Side-chain recognition between a minibinder and a DUF3786 protein

The target is a DUF3786 domain-containing protein from Candidatus Desantisbacteria. Its binding site is mostly helical, with aromatic and aliphatic side chains lying among charged ones.

Target sequence: METSLEITIEQLRKIDIADACRKSGADMAEDPKGDKVITLPYLGDEYLISFPGSEITLGGAKITDAGITITLLHYLITSKGTPLSGRLIDFRQIPDGNFYYPAFETIVHKPFIKAFGAEPGKFISNGISAGGLDAGLKDLSLKFIALPRVPVTTVIYKGDGEFPPDCKFLFDSSIKDYLSTEAVMKVCERLVKKLGGSG

Starting minibinder, 89 residues: VAFEFLLDNEDENPIVAIPIIMFLLFDGSISLEEAEQFYQEIFRRAEEEERRRDDRRRREEDEIYRMLQHFRRKLEERRRRIEEFRERR

Co-folded model of the target and the binder:
């Protein structure tokens, strides 16, 4: 049975890996055996990816999580190198964003609000601990460099007696040149899990 | 998981469910075969609802058919890439 992972690995072996690293902002080096090793930070963790072998390690331990693996390899394969624009867009402005938005709300927004909606100070403290930077937008917003060319800005809106708490996720307008929309959702899902301290 | 959840729930909303299944197919949580089974069941239920021929022709029902069309196209694209992968081995 072919899987998404097997297809992605085969695609990776066909690309110009040095060019992919330049376009994605990943670092490339040779190990002592002459094989290439790619260093790719993802949400504050430094992953090592062997090429062409495609094995991924974090802190020396082999990664078996398919979602992490697919996301990292997909990012290398699809990164086009488009300069970051500095313009923020929301999820619905990404290709097929309206189609995916109900799933994005379920997978990303609801867990985020559940974790932080009643405790927005927890979002700020956990976010700073996870490497989040002041986004300069609202009192309760942080910017995360999820992947080298993929900043993610998170905003929480405190509710009141008439309106429930809410949130917004914002991206650089270049994001379609780095991740498919499913991959954007996966990155945001992982970010929320890391901020909440549980999986 | 999500596929089984949708099968077990009488009031599931395809507008939410379809993009979730596509997300799960992307990250490898479900197989192509499982996603195709989900497509067939949603399509069957949508055809049943349409046959009732009532004034419940709502924007939501039209949206479900548009989402199914997109879903089918993505599944066909994935199947084609799997067949291309097999031919290269």
């Amino acid at each position: 049975m072919e899987t998404s992972l097997e297809i992605t690995i085969e695609q990776l072996r066909k690309i110009d890996i040095a060019d992919a690293c330049r376009k994605s902002g990943a670092d490339m080096a040779e190990d002592p055996k002459g094989d290439k090793v790619i260093t790719l930070p993802y949400l504050g963790d430094e992953y090592l990816i062997s090429f062409p072998g495609s094995e991924i390690t974090l802190g020396g331990a082999k990664i078996t999580d398919a979602g992490i693996t697919i996301t990292l390899l997909h990012y290398l394969i699809t990164s086009k190198g488009t300069p970051l624009s500095g313009r923020l867009i929301d999820f619905r402005q990404i290709p097929d964003g309206n189609f995916y938005y109900p799933a994005f709300e379920t997978i990303v927004h609801k867990p985020f609000i559940k974790a932080f909606g009643a405790e927005p100070g927890k979002f700020i403290s956990n976010g700073i601990s996870a490497g989040g930077l002041d986004a300069g937008l609202k009192d309760l917003s942080l910017k995360f460099i999820a992947l080298p060319r993929v900043p993610v800005t998170t905003v929480i809106y405190k509710g009141d007696g008439e309106f429930p708490p809410d949130c917004k996720f914002l991206f650089d307008s270049s994001i379609k040149d780095y991740l498919s929309t499913e991959a954007v959702m996966k990155v945001c899902e992982r970010l929320v899990k890391k901020l909440g301290g549980s999986g | 998981v999500a596929f089984e959840f949708l099968l077990d729930n009488e009031d599931e909303n395809p507008i939410v469910a379809i993009p979730i299944i596509m997300f799960l197919l992307f990250d490898g949580s479900i197989s192509l075969e499982e996603a195709e089974q989900f497509y067939q069941e949603i399509f069957r239920r949508a055809e049943e609802e349409e046959r009732r021929r009532d004034d419940r022709r709502r924007r939501e029902e039209d949206e479900i058919y548009r989402m199914l069309q997109h879903f089918r196209r993505k599944l066909e694209e994935r199947r084609r890439r799997i067949e291309e992968f097999r031919e290269r081995r």

The binder meets the site chiefly through its second and fourth helices. None of these binders has been made or tested, so all structures and binding effects are predictions. Each mutant carries changes at binder positions and is compared with the parent sequence, the best design so far.

1. The first mutant changes I to L at position 20 and F to N at 26, both in helix 2. I20 rests on target A103 and T106, and F26 on target I70, H74, E182 and A183. This mutant is dropped, as it is predicted to bind worse. L20 keeps only A103, while N26 touches only E182, forming a hydrogen bond that probably cannot repay the lost nonpolar packing.

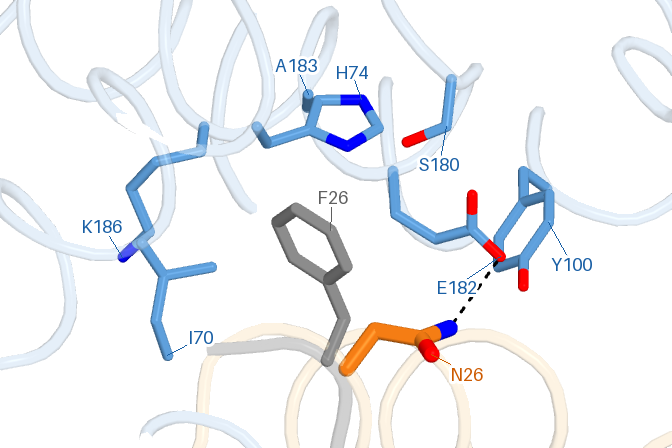
F to N at position 26, with the old side chain gray, the new one orange, and target residues including I70, H74 and E182 blue. Throughout, dashed lines are the polar contacts of just the one model drawn; the description keeps to bonds found in a majority of the models.

2. Next come F to V at position 23, F to Y at 26, and F to Y at 85 in helix 4. F23 touches target I107, M185, K186 and E189, F26 the target's I70 patch, and F85 target E2 and E10. Predicted engagement fades sharply. Y26 keeps its packing and hydrogen-bonds to target H74, V23 trades I107 and E189 for target Y100, and Y85 moves to target I7. Short, branched valine may suit the helix poorly, though its effect is not isolated.

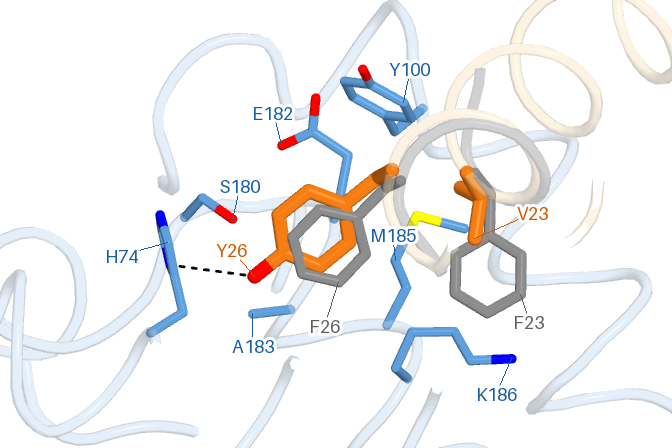
F to Y at 26 and F to V at 23, near target H74, Y100 and M185.

3. This mutant takes I to F at position 15, F to H at 23 and D to V at 27. I15 grazes target P102, F23 lies against target I107 and M185, and D27 forms a salt bridge with target K186. The computed binding verdict is strongly unfavorable. No reliable pose emerges, but removing the charge and adding polarity at a largely hydrophobic contact are plausible costs.

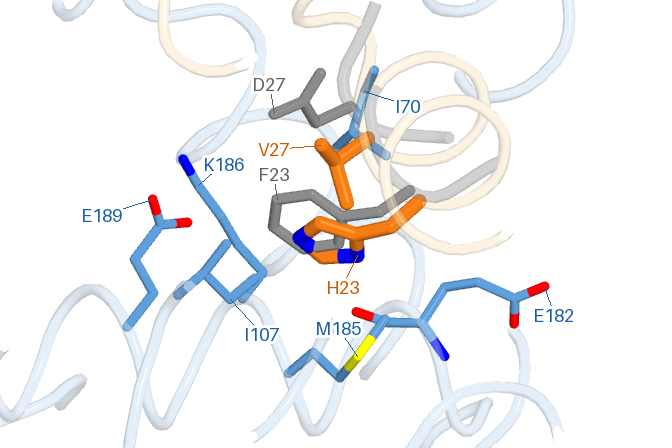
F to H at 23 and D to V at 27, near target I107, M185 and K186.

4. I to L at position 20 returns, with F to V at 85. The old residues touch target A103 and T106, and target E2 and E10, respectively. The pair strengthens the predicted association and is carried forward. L20 only brushes target A103 and I107, while V85 meets target Q11 and makes a backbone hydrogen bond to target K14. Binder H70 and K74 engage target D96, and binder R88 no longer sits near the like-charged K14. Better seating of helix 4 may explain the gain.

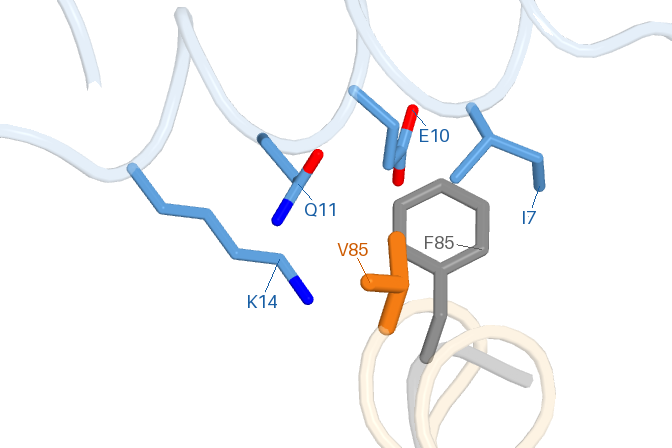
F to V at 85 near target Q11 and K14, with the old binder laid onto the new pose.

5. The changes are V to F at position 16, D to E at 27 and K to M at 74. V16 skims target P102, A103 and T106, while D27 and K74 pair with target K186 and D96, respectively. Against the parent sequence, this mutant is expected to bind far more weakly. Its placement is uncertain. Methionine cannot keep a salt bridge, and phenylalanine may crowd the interface.

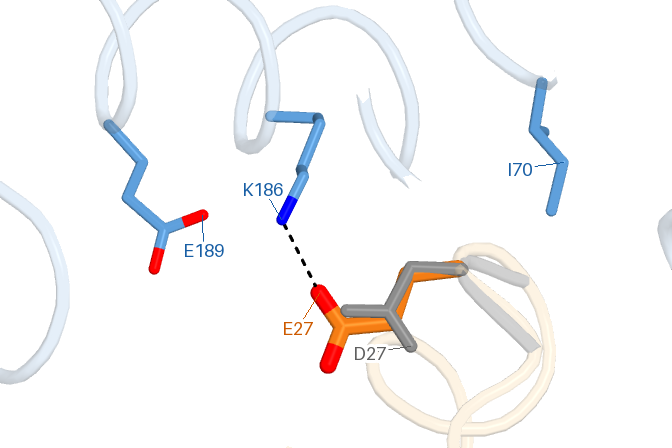
D to E at 27, near target I70, K186 and E189.

6. Helix 3 receives L to I at position 32 and Y to F at 39, and a loop receives R to G at 53. None of the old residues consistently touches the target. The prediction flags an affinity gain, and all three changes enter the parent sequence. The new residues also lie off the interface, but binder F71 now packs against target F99 and Y100, as binder I18 and M22 leave F99. Any benefit is presumably indirect.

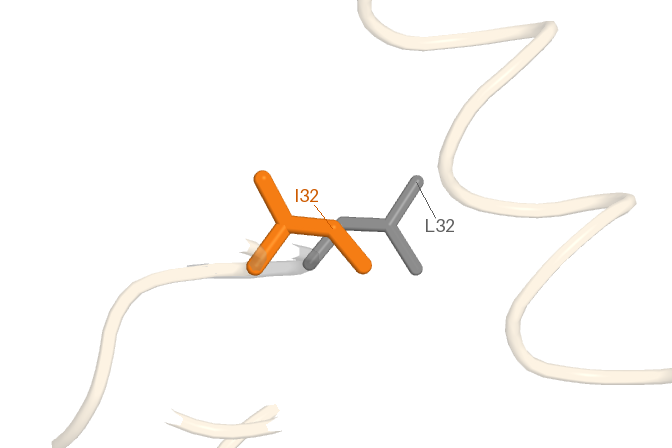
L to I at 32, with no target residue close enough to draw.

7. This mutant changes P to L at position 19 and F to M at 23. P19 nestles against target F99, Y100 and A103, and F23 against target I107, M185, K186 and E189. It is discarded, with much worse predicted binding. No dependable pose is found, so contacts offer no explanation, though leucine may be too large for the proline's place.

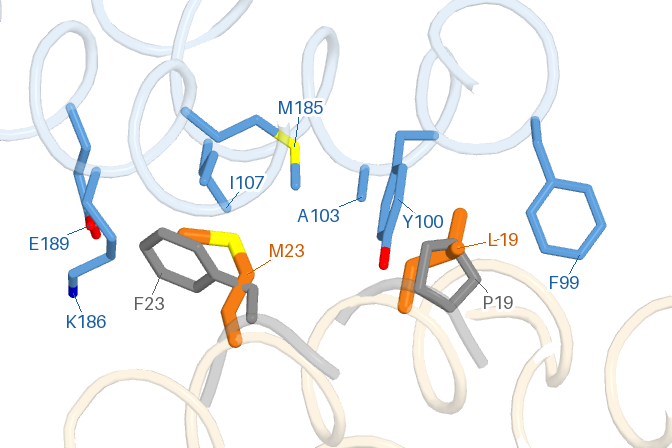
F to M at 23 and P to L at 19, near target F99, Y100 and M185.

8. The changes are A to L at position 2, F to L at 23 and L to V at 25. A2, in helix 1, has no lasting contact, F23 spans target I107, M185, K186 and E189, and L25 has a backbone hydrogen bond to target S4. Modelled engagement intensifies, and this becomes the parent sequence. L23 fits against target E182, M185 and K186, V25 only grazes S4, and L2 stays off the interface. Binder F26 also reaches K186. Leucine may let its neighbors settle while preserving hydrophobic contact, but the credit belongs to the set.

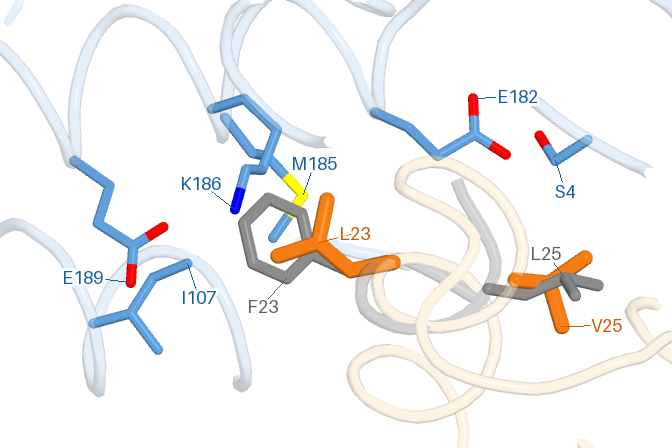
F to L at 23 and L to V at 25, near target S4, M185 and K186.

9. Here V goes to W at position 16, M to Q at 22 and F to I at 26. V16 touches target P102 and T106, M22 target Y100, and F26 target I70, H74, E182, A183 and K186, with a backbone hydrogen bond to target S4. The predicted verdict on binding is heavily unfavorable. The mutant cannot be placed with confidence. Tryptophan's bulk, glutamine's polarity and the loss of the flat ring could each contribute.

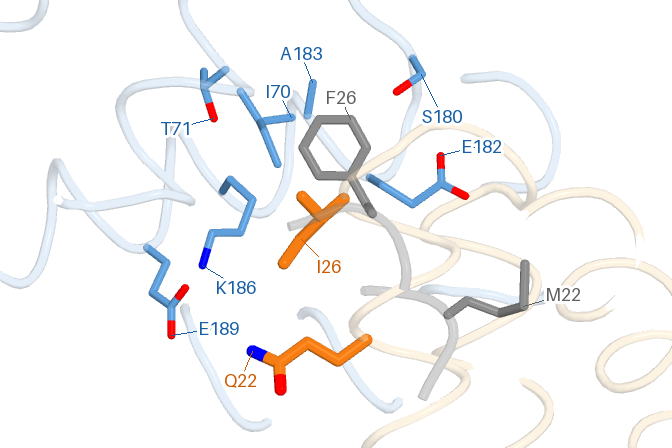
F to I at 26 and M to Q at 22, laid onto the earlier pose near target I70, E182 and K186.

10. F to R at position 26 accompanies E to S at 33 and Q to N at 37. F26 covers the patch around target I70 and H74, while the other two, in helix 3, have no regular partner. Relative to the parent sequence, which is retained, predicted association is about unchanged. R26 packs only against target A183, but binder R78 gains a salt bridge to target E182, which may compensate.

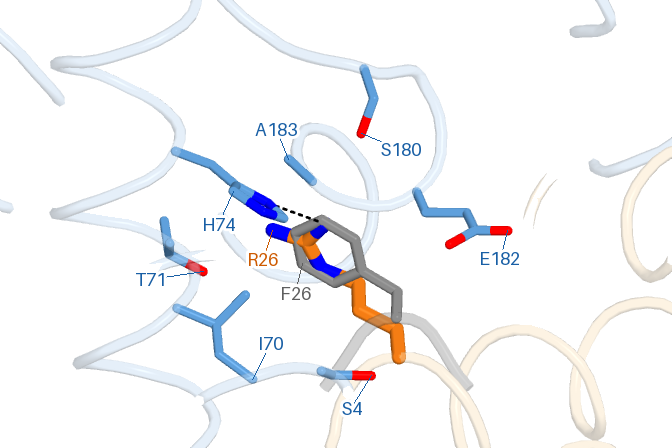
F to R at 26, near target I70, H74, E182 and A183.

11. F to R at position 26 is now paired with I to Y at 82. These replace the ring on the target's I70 patch and a helix 4 side chain resting on target I7. The mutant is computed to bind far more weakly than the parent sequence. The binder shifts, neither new residue holds a contact, and binder H70 loses its hydrogen bond to target D96. Altering both hydrophobic contacts may loosen the fit.

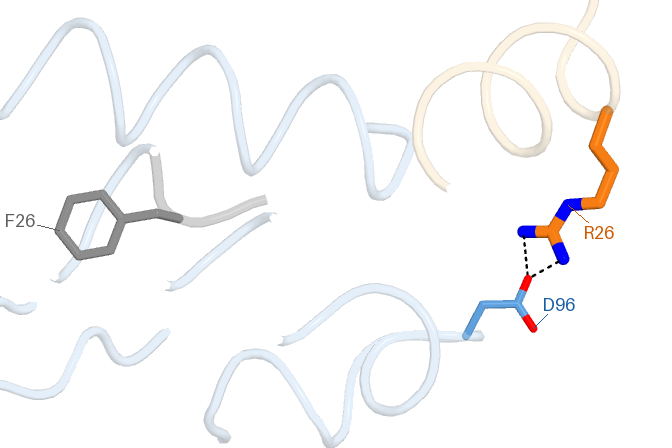
F to R at 26 with target D96, the old binder laid onto the new pose.

12. F to R at position 26 and I to Y at 82 recur, with S to T at 31. F26 and I82 touch the target as before, and S31 lies in a loop off the interface. The prediction flags little or no effect on affinity, so the parent sequence stays. R26 meets target I70 and A183 and hydrogen-bonds to target T71, Y82 contacts target S4 and I7, and binder R78 pairs with target E182. Only T31 separates this mutant from the previous one, yet it has no steady contact to explain the difference.

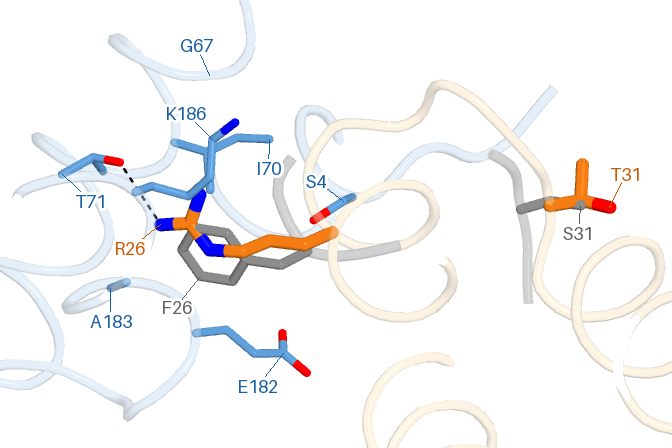
F to R at 26 and S to T at 31, with target S4, I70, T71 and A183.

13. The changes are L to P at position 20 and I to V at 82, where the old residues touch target A103 and I7, respectively. This mutant is dropped, with far poorer predicted binding. The binder moves: P20 holds no contact, binder I15 and V16 leave target P102, and V82 slides to target Q11 and K14. Proline, lacking a backbone amide hydrogen, may distort helix 2.

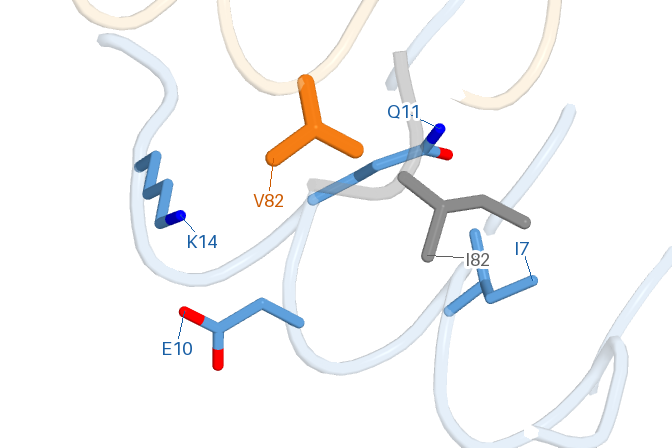
I to V at 82 near target I7, Q11 and K14, with the old binder laid onto the new pose.

14. This mutant takes L to M at position 20, D to E at 27 and F to E at 71. L20 touches target A103, D27 target K186, and F71 target F99 and Y100. Engagement is expected to fade greatly. M20 adds target I107 and E27 keeps the salt bridge. E71 hydrogen-bonds to Y100 but loses F99 and approaches target E182, so lost aromatic packing and charge repulsion are likely causes.

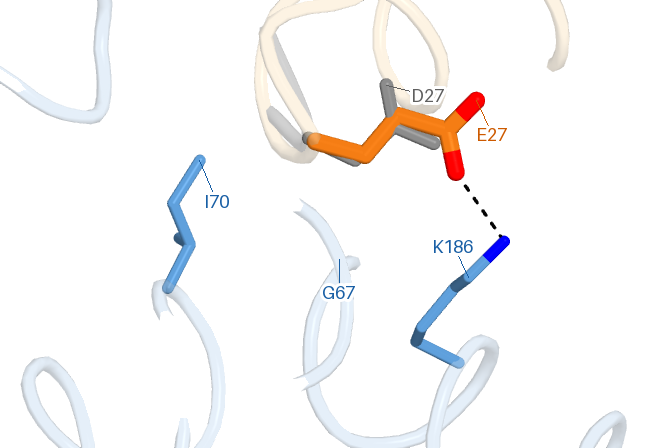
D to E at 27, near target G67, I70 and K186.

15. Next are P to V at position 19, V to I at 25 and D to E at 27. P19 sits on target Y100 and A103, V25 brushes target S4, and D27 pairs with target K186. The modelled binding verdict is very unfavorable. Those contacts survive and V19 adds target M185, but binder L20, M22 and F71 lose target A103, Y100 and F99, respectively. The replacements may disturb their neighbors' fit.

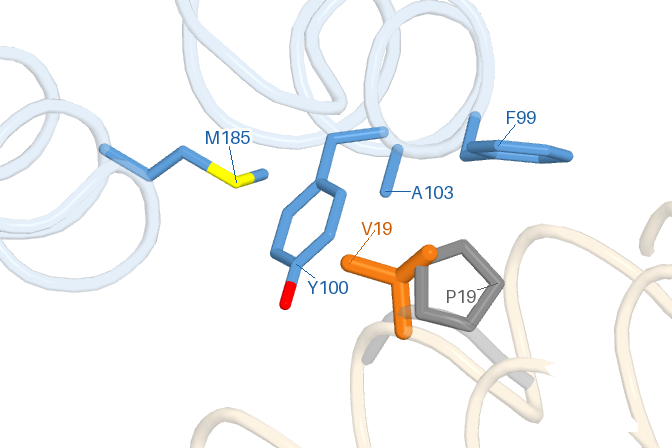
P to V at 19, near target F99, Y100, A103 and M185.

16. The changes are D to T at position 27, R to Q at 66 and M to E at 67. D27 pairs with target K186, while in helix 4 R66 grazes target F99 and M67 leans on it. Together they greatly weaken the predicted association. Each position keeps its partner, but T27 cannot form the salt bridge and E67 sets a carboxylate against an aromatic ring, both probably costly.

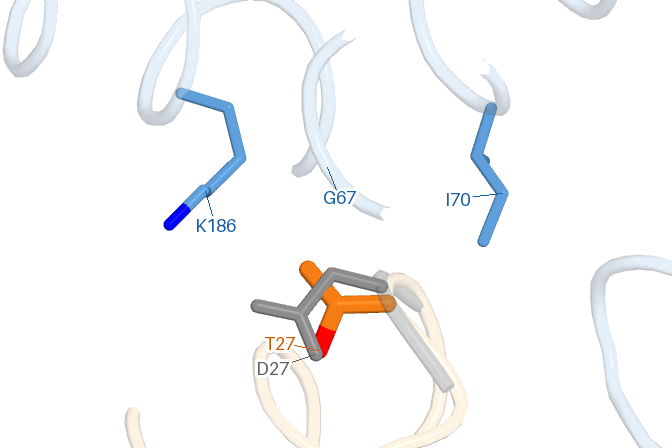
D to T at 27, near target G67, I70 and K186.

The best design is mutant 8, which also carries the changes of mutants 4 and 6 and is predicted to bind far better than the start, with a confidently modelled interface.

Final sequence: VLFEFLLDNEDENPIVAIPLIMLLVFDGSISIEEAEQFFQEIFRRAEEEERRGDDRRRREEDEIYRMLQHFRRKLEERRRRIEEVRERR

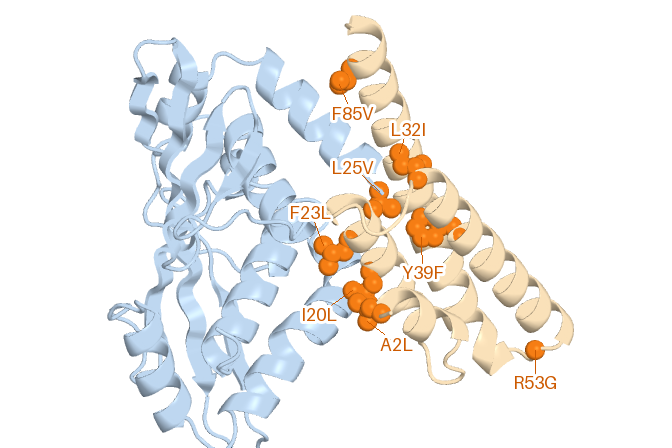
The final complex, with the target pale blue, the binder pale orange, and side chains that differ from the start as orange spheres.

The predictions favor a nonpolar face on binder helix 2: compact V16, P19 and L20 against target Y100, P102, A103 and T106, flanked by binder I15 and M22, with L23 against target M185. Phenylalanine at 26 covers target I70 and H74, although arginine is tolerated in some combinations. Aspartate at 27 pairs with target K186. Every mutant replacing it fares much worse, even with glutamate, but always alongside other changes.

On helix 4, they favor hydrophobic M67 and F71 over the target's F99 and Y100 patch, polar H70 and positive K74 beside target D96, and aliphatic I82 and V85 along target I7 and Q11. Judging from combined changes, the things to avoid are large rings at 16, replacement of proline at 19, a new proline at 20, and negative charge at 67 or 71.